# Fitting an antibody to a charged transposase surface

How does an antibody grip a surface where acids and bases sit side by side? A charge that attracts one residue may repel its neighbor, and every buried polar group must make up for the water it loses. That is the problem posed by this largely helical site on a Mutator family transposase from Methylobacterium durans.

The target sequence, possibly one domain of the protein: MTPATRCSRTIEHLSALTTSDVAHRVVQALDELEDAYPDRSDRVIAMEDVLQTFVRSRAGKERKAPFARFVYVTINRRLSVVR

The starting antibody Fv: VH: DVQLQESGPSLVKPSQTLSLTCSVTGDSITSDEWSWIRKFPGNRLEYMGFVRLSGKAYYNPSLKSRISITRDTSKNQYYLDLNSVTTEDTATYYCANRELDYWGQGTLVTVSA VL: DIVLTQSPATLSVTPGNSVSLSCRASQSVSKYLHWYQQKSHESPRLLIKYASTLESGIPSRFSGSGSGTDFTLSINSVETEDFGMYFCQQDETSPYTFGGGTKLEIK

Computed backbone of the complex, before any changes:
Amino acid sequence: MTPATRCSRTIEHLSALTTSDVAHRVVQALDELEDAYPDRSDRVIAMEDVLQTFVRSRAGKERKAPFARFVYVTINRRLSVVR
Amino acid sequence: DVQLQESGPSLVKPSQTLSLTCSVTGDSITSDEWSWIRKFPGNRLEYMGFVRLSGKAYYNPSLKSRISITRDTSKNQYYLDLNSVTTEDTATYYCANRELDYWGQGTLVTVSA
Amino acid sequence: DIVLTQSPATLSVTPGNSVSLSCRASQSVSKYLHWYQQKSHESPRLLIKYASTLESGIPSRFSGSGSGTDFTLSINSVETEDFGMYFCQQDETSPYTFGGGTKLEIK
């Protein structure tokens, strides 16, 4: 199982929770993903894969939901290569 | 507009701990990742490390046993502690975000007996 | 650690002339090479991101090119405000590193 797949599964699991620490745990999952790829070029590819997986997920399709907004903002901040 | 300001002592004695504060205004410290950079006499720049959104820190291996970068989100500040300093740690210290878009003005720290 | 070698160390130029500054990496940094300007008593200022992307608010006389290991910062028609230090910086591979700098000075 790749680090990107593990990260996507963790985010999916967190989407079903209602605890107050979900935002912190999303950030931790993304940090662990980045730690798995010491080179930026590899991290960007992995992060883009996680983003695209989330876009296609049930949780990601709820784009106005607070969880989905947080995940999109957080991933896009980390993918700031386009700006 | 995001602004960063370093504060702390300008003179530190050898073997002491150098402690600096970066105060961030214009945005929440939780909206970015934050770093410390230093510039030695002779114009050599060193990326010292950064703190992630989770609060986990990453350090340049050359400093790993001596450096600590922490943050206090309630004060919108983050910190540098550098232990066991020598005269070779004399430098201008900058705070900045991780990707170095925003820089503080820098603070000169001299390590001298 | 990735070593960034900047050349020349000092570049003397008459205002109005064009210059190119070199940054060579000891191994590939892909496009993750950035250029900064630092004038006396000021903080570094980001000029070029990702080898060739001009930062907002930076004059169009600045441009960057290259990928992998060889990078160039070009300044068309140098102005008196451009004198100072120029640094390249990579964030492809930790630890992130800076070049040794090129001093641009008036001839």
């Amino acid at each position: 199982m790749t680090p990107a797949t593990r990260c996507s599964r963790t985010i999916e699991h967190l989407s079903a929770l209602t605890t107050s620490d979900v935002a912190h745990r999303v950030v931790q999952a993304l940090d662990e993903l980045e730690d798995a790829y010491p080179d930026r070029s590899d991290r960007v590819i992995a992060m883009e894969d996680v983003l695209q997986t989330f876009v296609r997920s049930r949780a990601g399709k709820e784009r106005k939901a607070p969880f989905a907004r947080f995940v999109y903002v957080t991933i896009n901040r980390r993918l700031s290569v386009v700006r | 507009d995001v602004q960063l300001q370093e504060s702390g002592p300008s003179l530190v004695k050898p073997s002491q701990t150098l402690s600096l504060t970066c105060s961030v205004t214009g945005d929440s410290i939780t909206s970015d990742e934050w770093s410390w950079i230093r510039k030695f006499p002779g114009n050599r720049l060193e990326y010292m490390g950064f703190v992630r959104l989770s609060g986990k820190a990453y350090y340049n291996p050359s400093l790993k046993s001596r450096i600590s970068i922490t943050r206090d989100t309630s004060k919108n500040q983050y910190y540098l502690d550098l232990n066991s300093v020598t005269t070779e740690d004399t430098a201008t210290y900058y705070c900045a975000n991780r990707e170095l878009d925003y820089w503080g003005q820098g603070t000169l720290v001299t390590v001298s007996a | 650690d990735i070593v960034l070698t900047q050349s020349p160390a000092t570049l003397s130029v008459t205002p109005g002339n064009s210059v190119s500054l070199s940054c060579r990496a000891s191994q590939s940094v892909s496009k993750y090479l950035h250029w900064y300007q630092q004038k006396s008593h000021e903080s570094p200022r980001l000029l070029i991101k990702y080898a060739s992307t001009l930062e907002s608010g930076i004059p169009s006389r600045f441009s960057g090119s290259g990928s992998g290991t060889d990078f160039t910062l070009s300044i068309n028609s140098v102005e008196t405000e451009d004198f100072g230090m120029y640094f390249c910086q990579q964030d492809e591979t930790s630890p992130y590193t800076f070049g040794g700098g090129t001093k641009l000075e008036i001839k």

Every structure and binding effect here is predicted by computation, not measured in a laboratory. Antibody residues carry H: for the heavy chain or L: for the light chain, and target residues have no prefix. Numbering is sequential along each chain. Each variant is made from, and compared with, the best design so far.

## H:Leu53→Phe and L:Glu92→Asn

Problem: Do H:Leu53→Phe and L:Glu92→Asn leave binding intact?

Solution: No, they impair predicted binding. Originally, H:Leu53 in CDR-H2 rests against Val27, while L:Glu92 in CDR-L3 hydrogen-bonds to Arg40 and Ser41. The variant has no reliable pose, and neither substitution can be blamed alone.

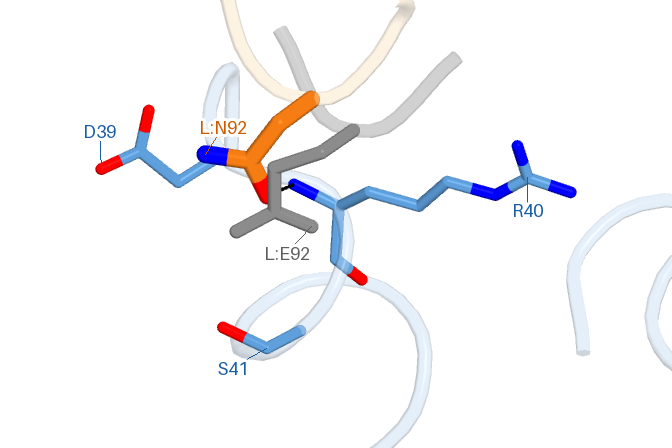
L:Glu92→Asn beside Asp39, Arg40 and Ser41, with the old side chain gray, the new one orange and target residues blue. Throughout, dashed lines are the polar contacts of just the one model drawn; the text goes by what most predictions agree on, which may be fewer bonds.

## L:Asp91→Gln

Problem: With L:Asp91→Gln, does the antibody become less sticky toward the target?

Solution: Yes, it is predicted to be less sticky. L:Asp91 in CDR-L3 lies against Arg40 and forms a salt bridge with it. Neutral glutamine cannot pair charges, which probably explains the loss, although the variant's placement is uncertain.

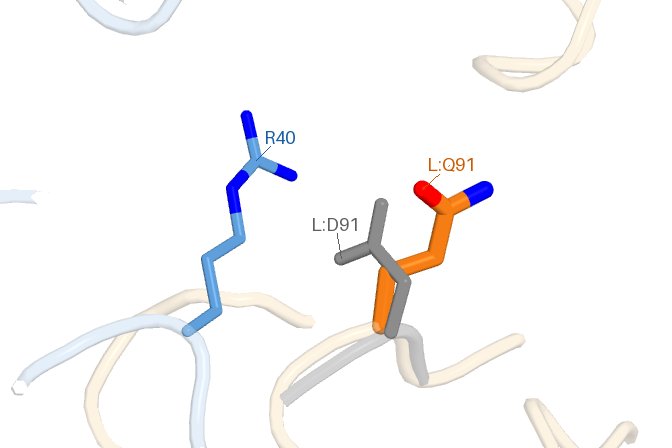
L:Asp91→Gln near Arg40, with the variant laid onto the earlier pose.

## H:Leu53→Gly, L:Tyr32→Gly and L:Glu92→Asp

Problem: What is the effect of H:Leu53→Gly, L:Tyr32→Gly and L:Glu92→Asp on binding?

Solution: Negative, by prediction. The glycines remove side chains that touch Val27 and, from CDR-L1, Arg40 and Ser41. Aspartate keeps the charge of L:Glu92 but shortens its reach. Any of these could matter, and no dependable pose emerges.

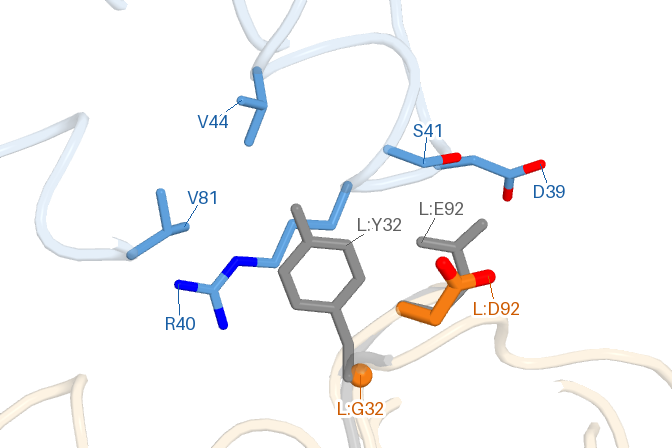
L:Glu92→Asp and L:Tyr32→Gly overlaid on the earlier pose, with Asp39, Arg40, Ser41, Val44 and Val81.

## L:Tyr32→Phe and L:Tyr50→Leu

Problem: Is binding better after L:Tyr32→Phe and L:Tyr50→Leu, or not?

Solution: Better, yes, in the prediction, and both are carried forward. L:Phe32 keeps the ring against Arg40 and Ser41 and adds Val44, a natural partner for a nonpolar group. In CDR-L2, L:Leu50 trades tyrosine's hydrogen bond to Arg40 and contact with Val81 for packing against Arg83. Their contributions cannot be separated here.

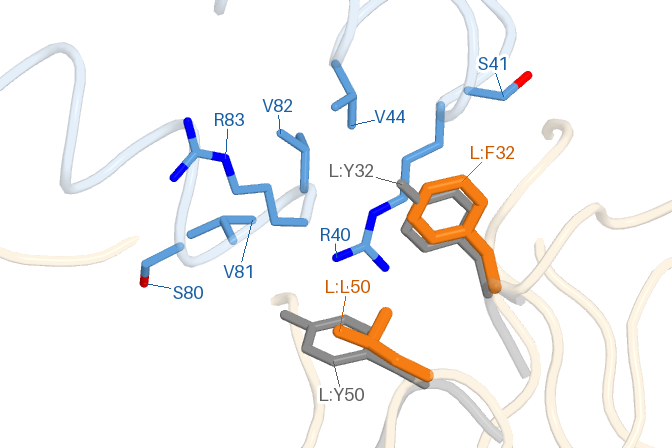
L:Tyr32→Phe and L:Tyr50→Leu among target residues including Arg40, Ser41, Val44, Val81 and Arg83.

## H:Arg98→Asp and L:Asp91→Trp

Problem: True or false: H:Arg98→Asp with L:Asp91→Trp changes binding very little.

Solution: False; computed binding deteriorates sharply. H:Arg98 in CDR-H3 pairs with Glu34, despite nearby Arg43, and L:Asp91 pairs with Arg40. The replacements can form neither salt bridge, a plausible reason why the variant cannot be placed with confidence.

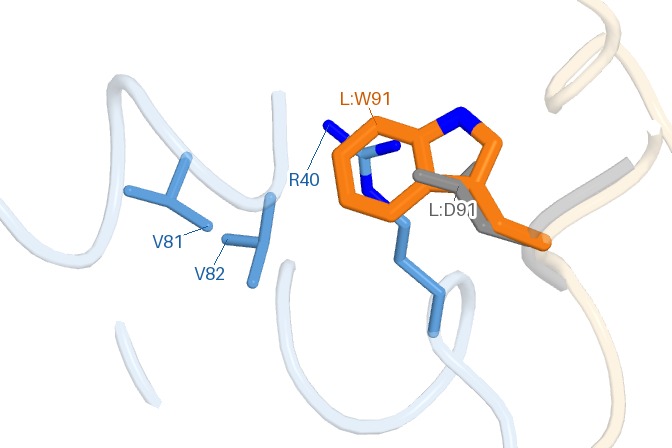
L:Asp91→Trp superimposed on the earlier pose, with Arg40, Val81 and Val82.

## L:Phe32→Gln and L:Glu92→Lys

Problem: Is the variant with L:Phe32→Gln and L:Glu92→Lys worse at binding than the best design so far?

Solution: Yes, it is predicted to be far worse. A flexible amide replaces the ring against Arg40, Ser41 and Val44, while lysine cannot accept hydrogen bonds as glutamate does. Both may hurt, but the new contacts are unresolved.

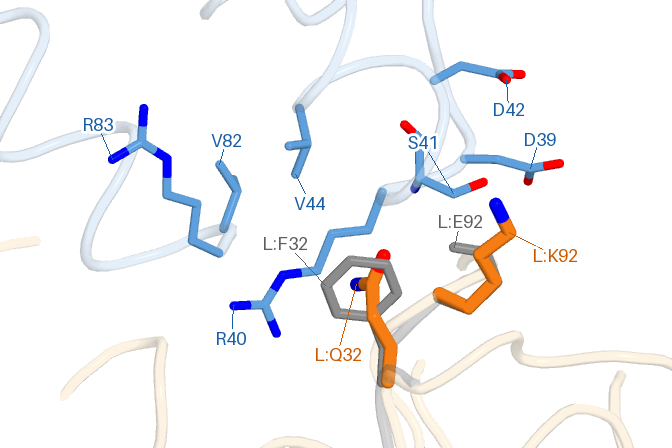
L:Glu92→Lys and L:Phe32→Gln laid onto the earlier pose, with residues including Asp39, Arg40, Ser41 and Val44.

## L:Glu92→Asn

Problem: Does L:Glu92→Asn alone leave binding intact?

Solution: No, it severely impairs modelled binding. Removing an acid beside Asp39 might seem helpful, but the L:Glu92 side chain hydrogen-bonds to the backbone of Arg40 and Ser41 and to the Ser41 hydroxyl. Shorter, neutral asparagine yields no trustworthy pose. Those bonds probably need glutamate's reach and outweigh the repulsion.

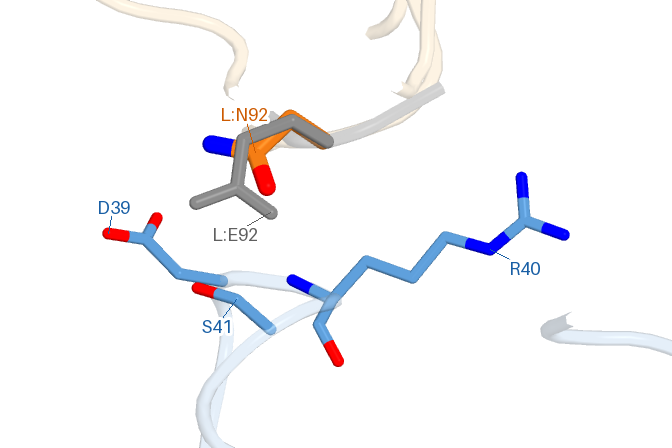
L:Glu92→Asn with Asp39, Arg40 and Ser41.

## H:Ser54→Asn, H:Arg98→Leu and L:Glu92→Ala

Problem: Can you tell whether H:Ser54→Asn, H:Arg98→Leu and L:Glu92→Ala make the antibody less sticky?

Solution: Yes, much less sticky, as computed. Leucine cannot keep the salt bridge to Glu34, nor alanine the side-chain bonds to Arg40 and Ser41. Asparagine may also disturb the hydrogen bond from H:Ser54 in CDR-H2 to Asp31, though no pose is firm enough to tell.

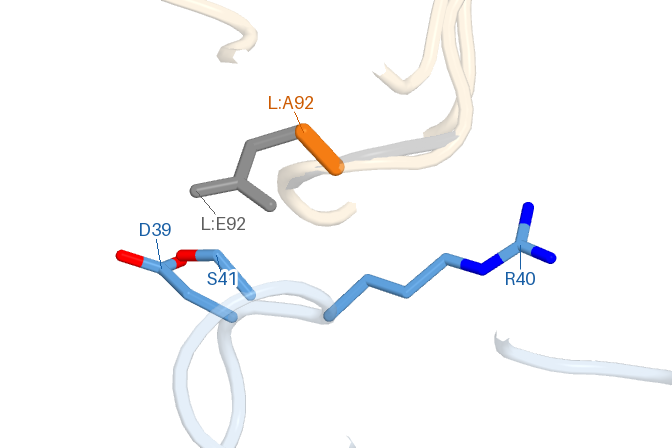
L:Glu92→Ala overlaid on the earlier pose beside Asp39, Arg40 and Ser41.

## H:Tyr58→Lys, H:Glu99→Asp and L:Glu92→Arg

Problem: How do H:Tyr58→Lys, H:Glu99→Asp and L:Glu92→Arg affect binding?

Solution: Negatively, and the predicted loss is large. H:Tyr58, initially bonded to Asp35, has no stable partner by now, while H:Glu99 in CDR-H3 pairs with Arg40 and touches Val81. The new arrangement is uncertain. Losing the hydrogen bonds of L:Glu92 could suffice, so we learn little about the other substitutions.

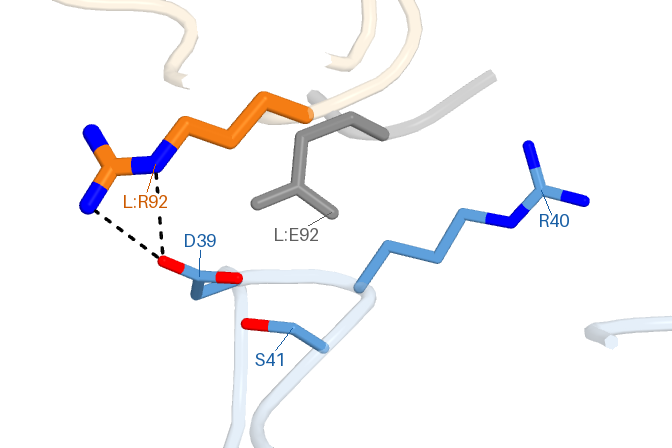
L:Glu92→Arg near Asp39, Arg40 and Ser41.

## H:Ser31→Asn, H:Leu53→Phe and H:Glu99→Arg

Problem: Is binding better after H:Ser31→Asn, H:Leu53→Phe and H:Glu99→Arg, or not?

Solution: Far better, the prediction says, and all three are kept. Where H:Leu53 only grazes Arg78, H:Phe53 lies against Arg77, Arg78 and Val81; a broad ring suits valine and arginine's hydrocarbon stem. H:Arg99 gives up the Arg40 salt bridge, keeps touching Val81 and hydrogen-bonds to the Ser80 backbone. H:Asn31 in CDR-H1, like serine, merely brushes Arg77.

H:Arg98 also loses its bridge to Glu34. The new packing and hydrogen bond apparently outweigh the lost charge pairs, though no single substitution can claim the gain.

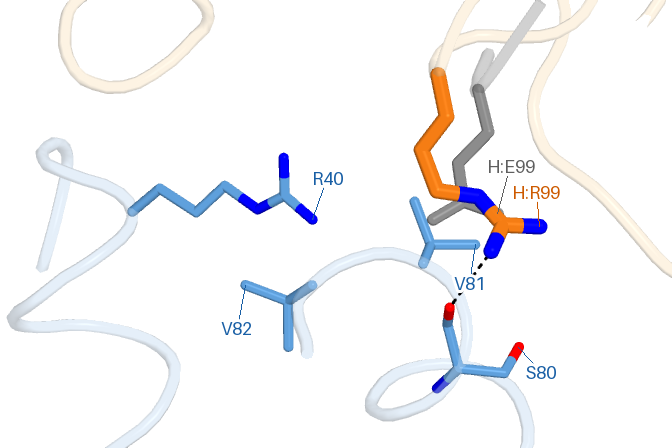
H:Glu99→Arg with Arg40, Ser80, Val81 and Val82.

## H:Glu33→Gly

Problem: True or false: H:Glu33→Gly changes binding very little.

Solution: False; predicted binding falls steeply. H:Glu33 in CDR-H1 scarcely reaches Val81, and glycine makes no lasting contact, so direct interactions explain little. Elsewhere, H:Phe53 loses its packing against Val81, and L:Glu92 against Asp39. Perhaps the glutamate helps hold the surrounding loops in shape.

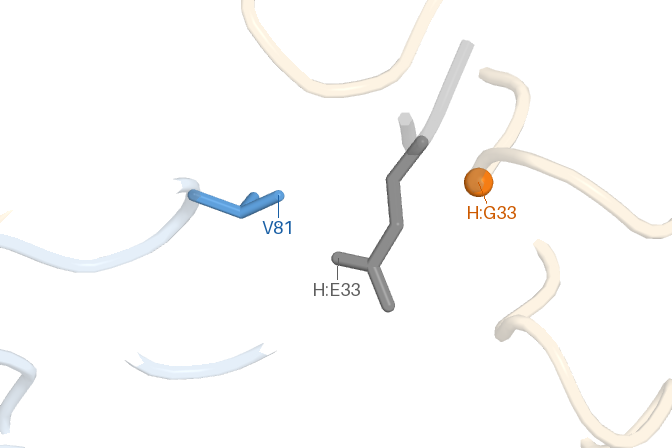
H:Glu33→Gly near Val81.

## H:Ser54→Thr and L:Asp91→Tyr

Problem: Does the variant with H:Ser54→Thr and L:Asp91→Tyr bind worse than the best design so far?

Solution: Yes, far worse in the model. The antibody sits differently, with H:Thr54 lacking serine's hydrogen bond to Asp31. L:Tyr91 rests against Ala36 and Pro38 in place of aspartate's pairing with Arg40. That packing seems a poor exchange for the lost polar contacts.

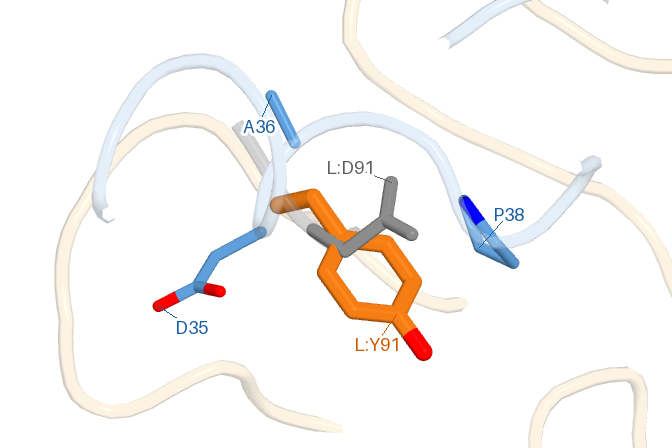
L:Asp91→Tyr with Asp35, Ala36 and Pro38, the old antibody laid onto the new pose.

## H:Tyr58→Glu

Problem: Does H:Tyr58→Glu leave binding intact?

Solution: Yes, and it improves predicted binding, so it is retained. This CDR-H2 tyrosine has no steady partner, and glutamate sits near the like charges of Glu34 and Asp35. H:Glu33 now lies near Glu34 too. Neither explains a gain, but H:Arg52 acquires a salt bridge to Glu34, so the new acid may help position that arginine.

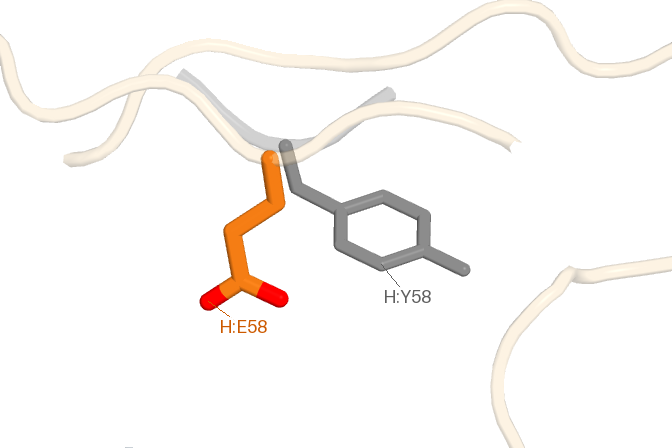
H:Tyr58→Glu, with no target residue close enough to be drawn.

## H:Asn31→Glu, H:Arg52→Asp and L:Tyr96→Glu

Problem: With H:Asn31→Glu, H:Arg52→Asp and L:Tyr96→Glu, does the antibody become less sticky?

Solution: Yes, it is expected to be much less sticky. Beforehand, H:Asn31 hydrogen-bonds to Arg77, H:Arg52 in CDR-H2 bridges Asp31, Glu34 and Asp35, and L:Tyr96 in CDR-L3 skims Arg43. In the variant's different pose, H:Glu31 pairs with Arg69 and touches Val73, while H:Asp52 and L:Glu96 lack stable partners. Repulsion between H:Asp52 and the acidic cluster plausibly contributes.

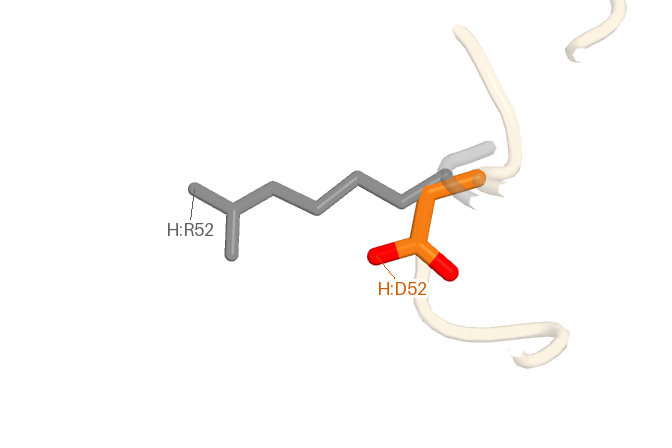
H:Arg52→Asp, with the old antibody laid onto the new pose and no target residue near enough to draw.

## L:Leu50→Tyr

Problem: What does L:Leu50→Tyr do to binding?

Solution: Harm, and a great deal of it by prediction. Leucine only brushes Arg40 and Arg83. The restored tyrosine presses against Val44, Ile45 and Glu48 and hydrogen-bonds to Glu48 and Arg83. But the pose shifts: H:Arg52 loses its bridges to Asp31 and Glu34, and H:Ser54 its bond to Asp31. The local gain appears to cost more across the interface.

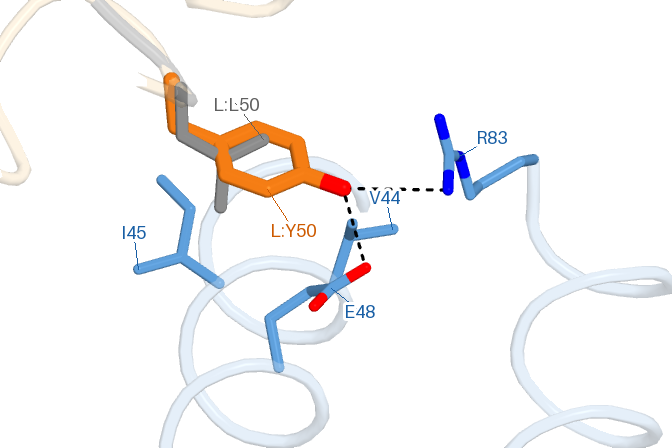
L:Leu50→Tyr with Val44, Ile45, Glu48 and Arg83, the old antibody superimposed on the new pose.

## L:Ser30→Tyr, L:Phe32→Val and L:Tyr96→Leu

Problem: Is binding better after L:Ser30→Tyr, L:Phe32→Val and L:Tyr96→Leu, or not?

Solution: It is not; computed binding is far worse. L:Ser30 in CDR-L1 only grazes Ser41, as L:Tyr96 does Arg43, whereas L:Phe32 covers Arg40 and Ser41. Valine may be too short for that job, but with three substitutions and no settled pose, the cause stays open.

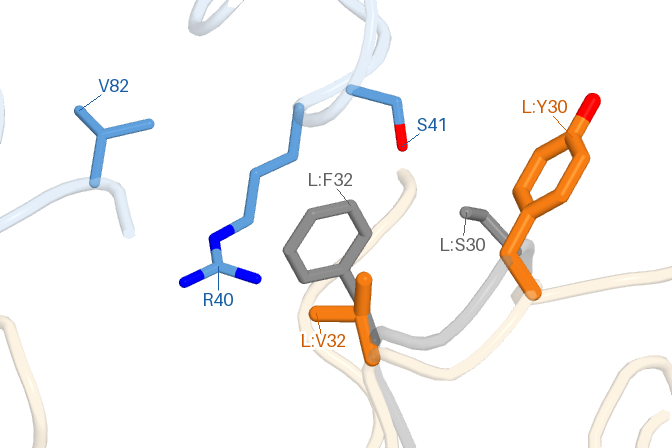
L:Phe32→Val and L:Ser30→Tyr near Arg40, Ser41 and Val82.

## H:Arg52→Ser, L:Phe32→Arg and L:Tyr96→Gly

Problem: True or false: together, H:Arg52→Ser, L:Phe32→Arg and L:Tyr96→Gly change binding very little.

Solution: False; modelled binding deteriorates greatly. Serine cannot form salt bridges to the acidic cluster, L:Arg32 would bring positive charge beside Arg40, and glycine removes a glancing contact with Arg43. These remain inferences, since no convincing pose appears.

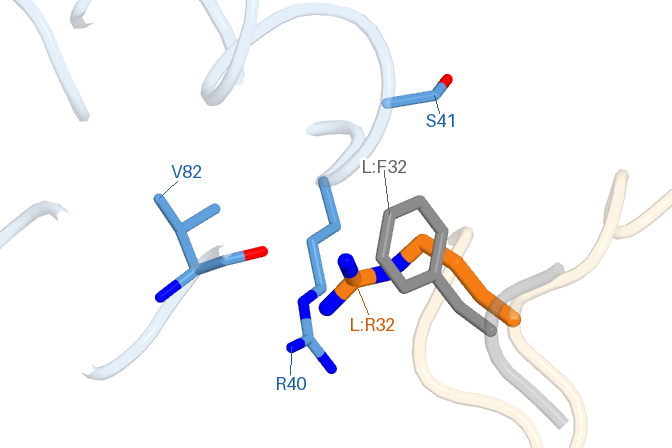
L:Phe32→Arg overlaid on the earlier pose with Arg40, Ser41 and Val82.

## H:Ser54→Phe and L:Thr93→Glu

Problem: Is the variant with H:Ser54→Phe and L:Thr93→Glu worse at binding than the best design so far?

Solution: Yes, it is predicted to be much worse. H:Ser54 hydrogen-bonds to Asp31, and L:Thr93 in CDR-L3 to Asp39. Their hydroxyls give way to a bulky ring and an acid, which may crowd Asp31 and repel Asp39, respectively. The resulting pose is in doubt.

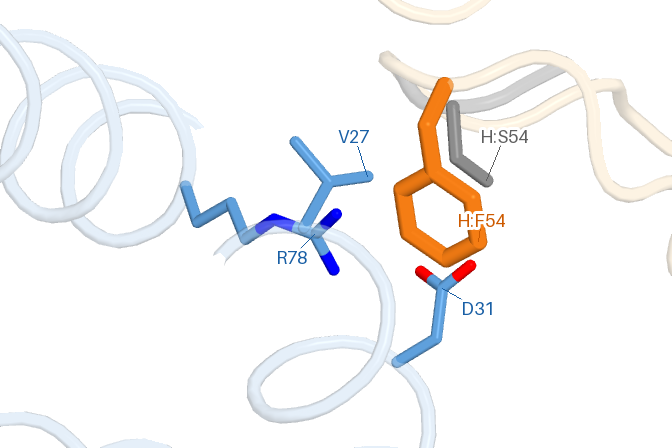
H:Ser54→Phe laid onto the earlier pose beside Val27, Asp31 and Arg78.

## What this target wants

The best design overall combines H:Ser31→Asn, H:Leu53→Phe, H:Tyr58→Glu, H:Glu99→Arg, L:Tyr32→Phe and L:Tyr50→Leu. It is predicted to bind far better than the start, through a confidently modelled interface.

Its sequence: VH: DVQLQESGPSLVKPSQTLSLTCSVTGDSITNDEWSWIRKFPGNRLEYMGFVRFSGKAEYNPSLKSRISITRDTSKNQYYLDLNSVTTEDTATYYCANRRLDYWGQGTLVTVSA VL: DIVLTQSPATLSVTPGNSVSLSCRASQSVSKFLHWYQQKSHESPRLLIKLASTLESGIPSRFSGSGSGTDFTLSINSVETEDFGMYFCQQDETSPYTFGGGTKLEIK

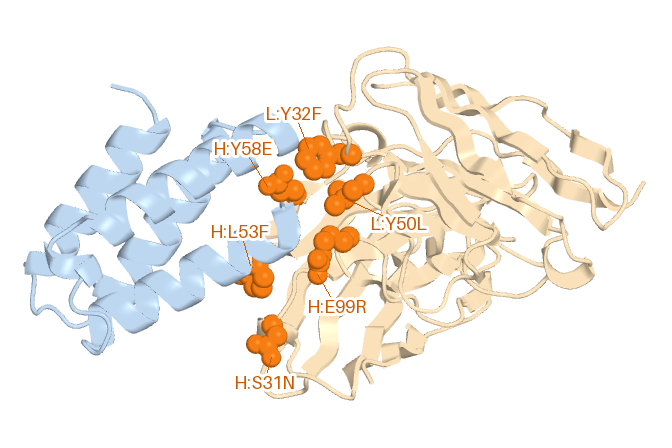
The whole final complex, with the target pale blue, the antibody pale orange and side chains that differ from the start as orange spheres.

At the acidic cluster of Asp31, Glu34 and Asp35, the predictions favor positive side chains: H:Arg52 across the cluster, H:Lys56 at Asp35 and H:Arg98, whose bridge to Glu34 is present again in the final design. Small hydroxyl side chains, H:Ser54 and L:Thr93, suit Asp31 and Asp39. Around Arg40 and Ser41, the favored set is an acid at L:Asp91, a ring at L:Phe32 and a long hydrogen-bond acceptor at L:Glu92, with single substitutions supporting both acids.

From Arg77 to Val81, the predictions favor a group introduced together: aromatic H:Phe53 for packing, H:Arg99 to reach the Ser80 backbone and H:Asn31 to hydrogen-bond with Arg77. They also prefer H:Glu33 to glycine and H:Glu58 to tyrosine, probably for indirect reasons, so a nearby like charge is not by itself grounds for removal.

The predictions argue against shortening or reversing the charge of L:Glu92, neutralizing L:Asp91 and stripping away the partners of the acidic cluster. They also disfavor enlarging L:Leu50 to tyrosine, which gains contacts on the light chain while the heavy chain loses its own.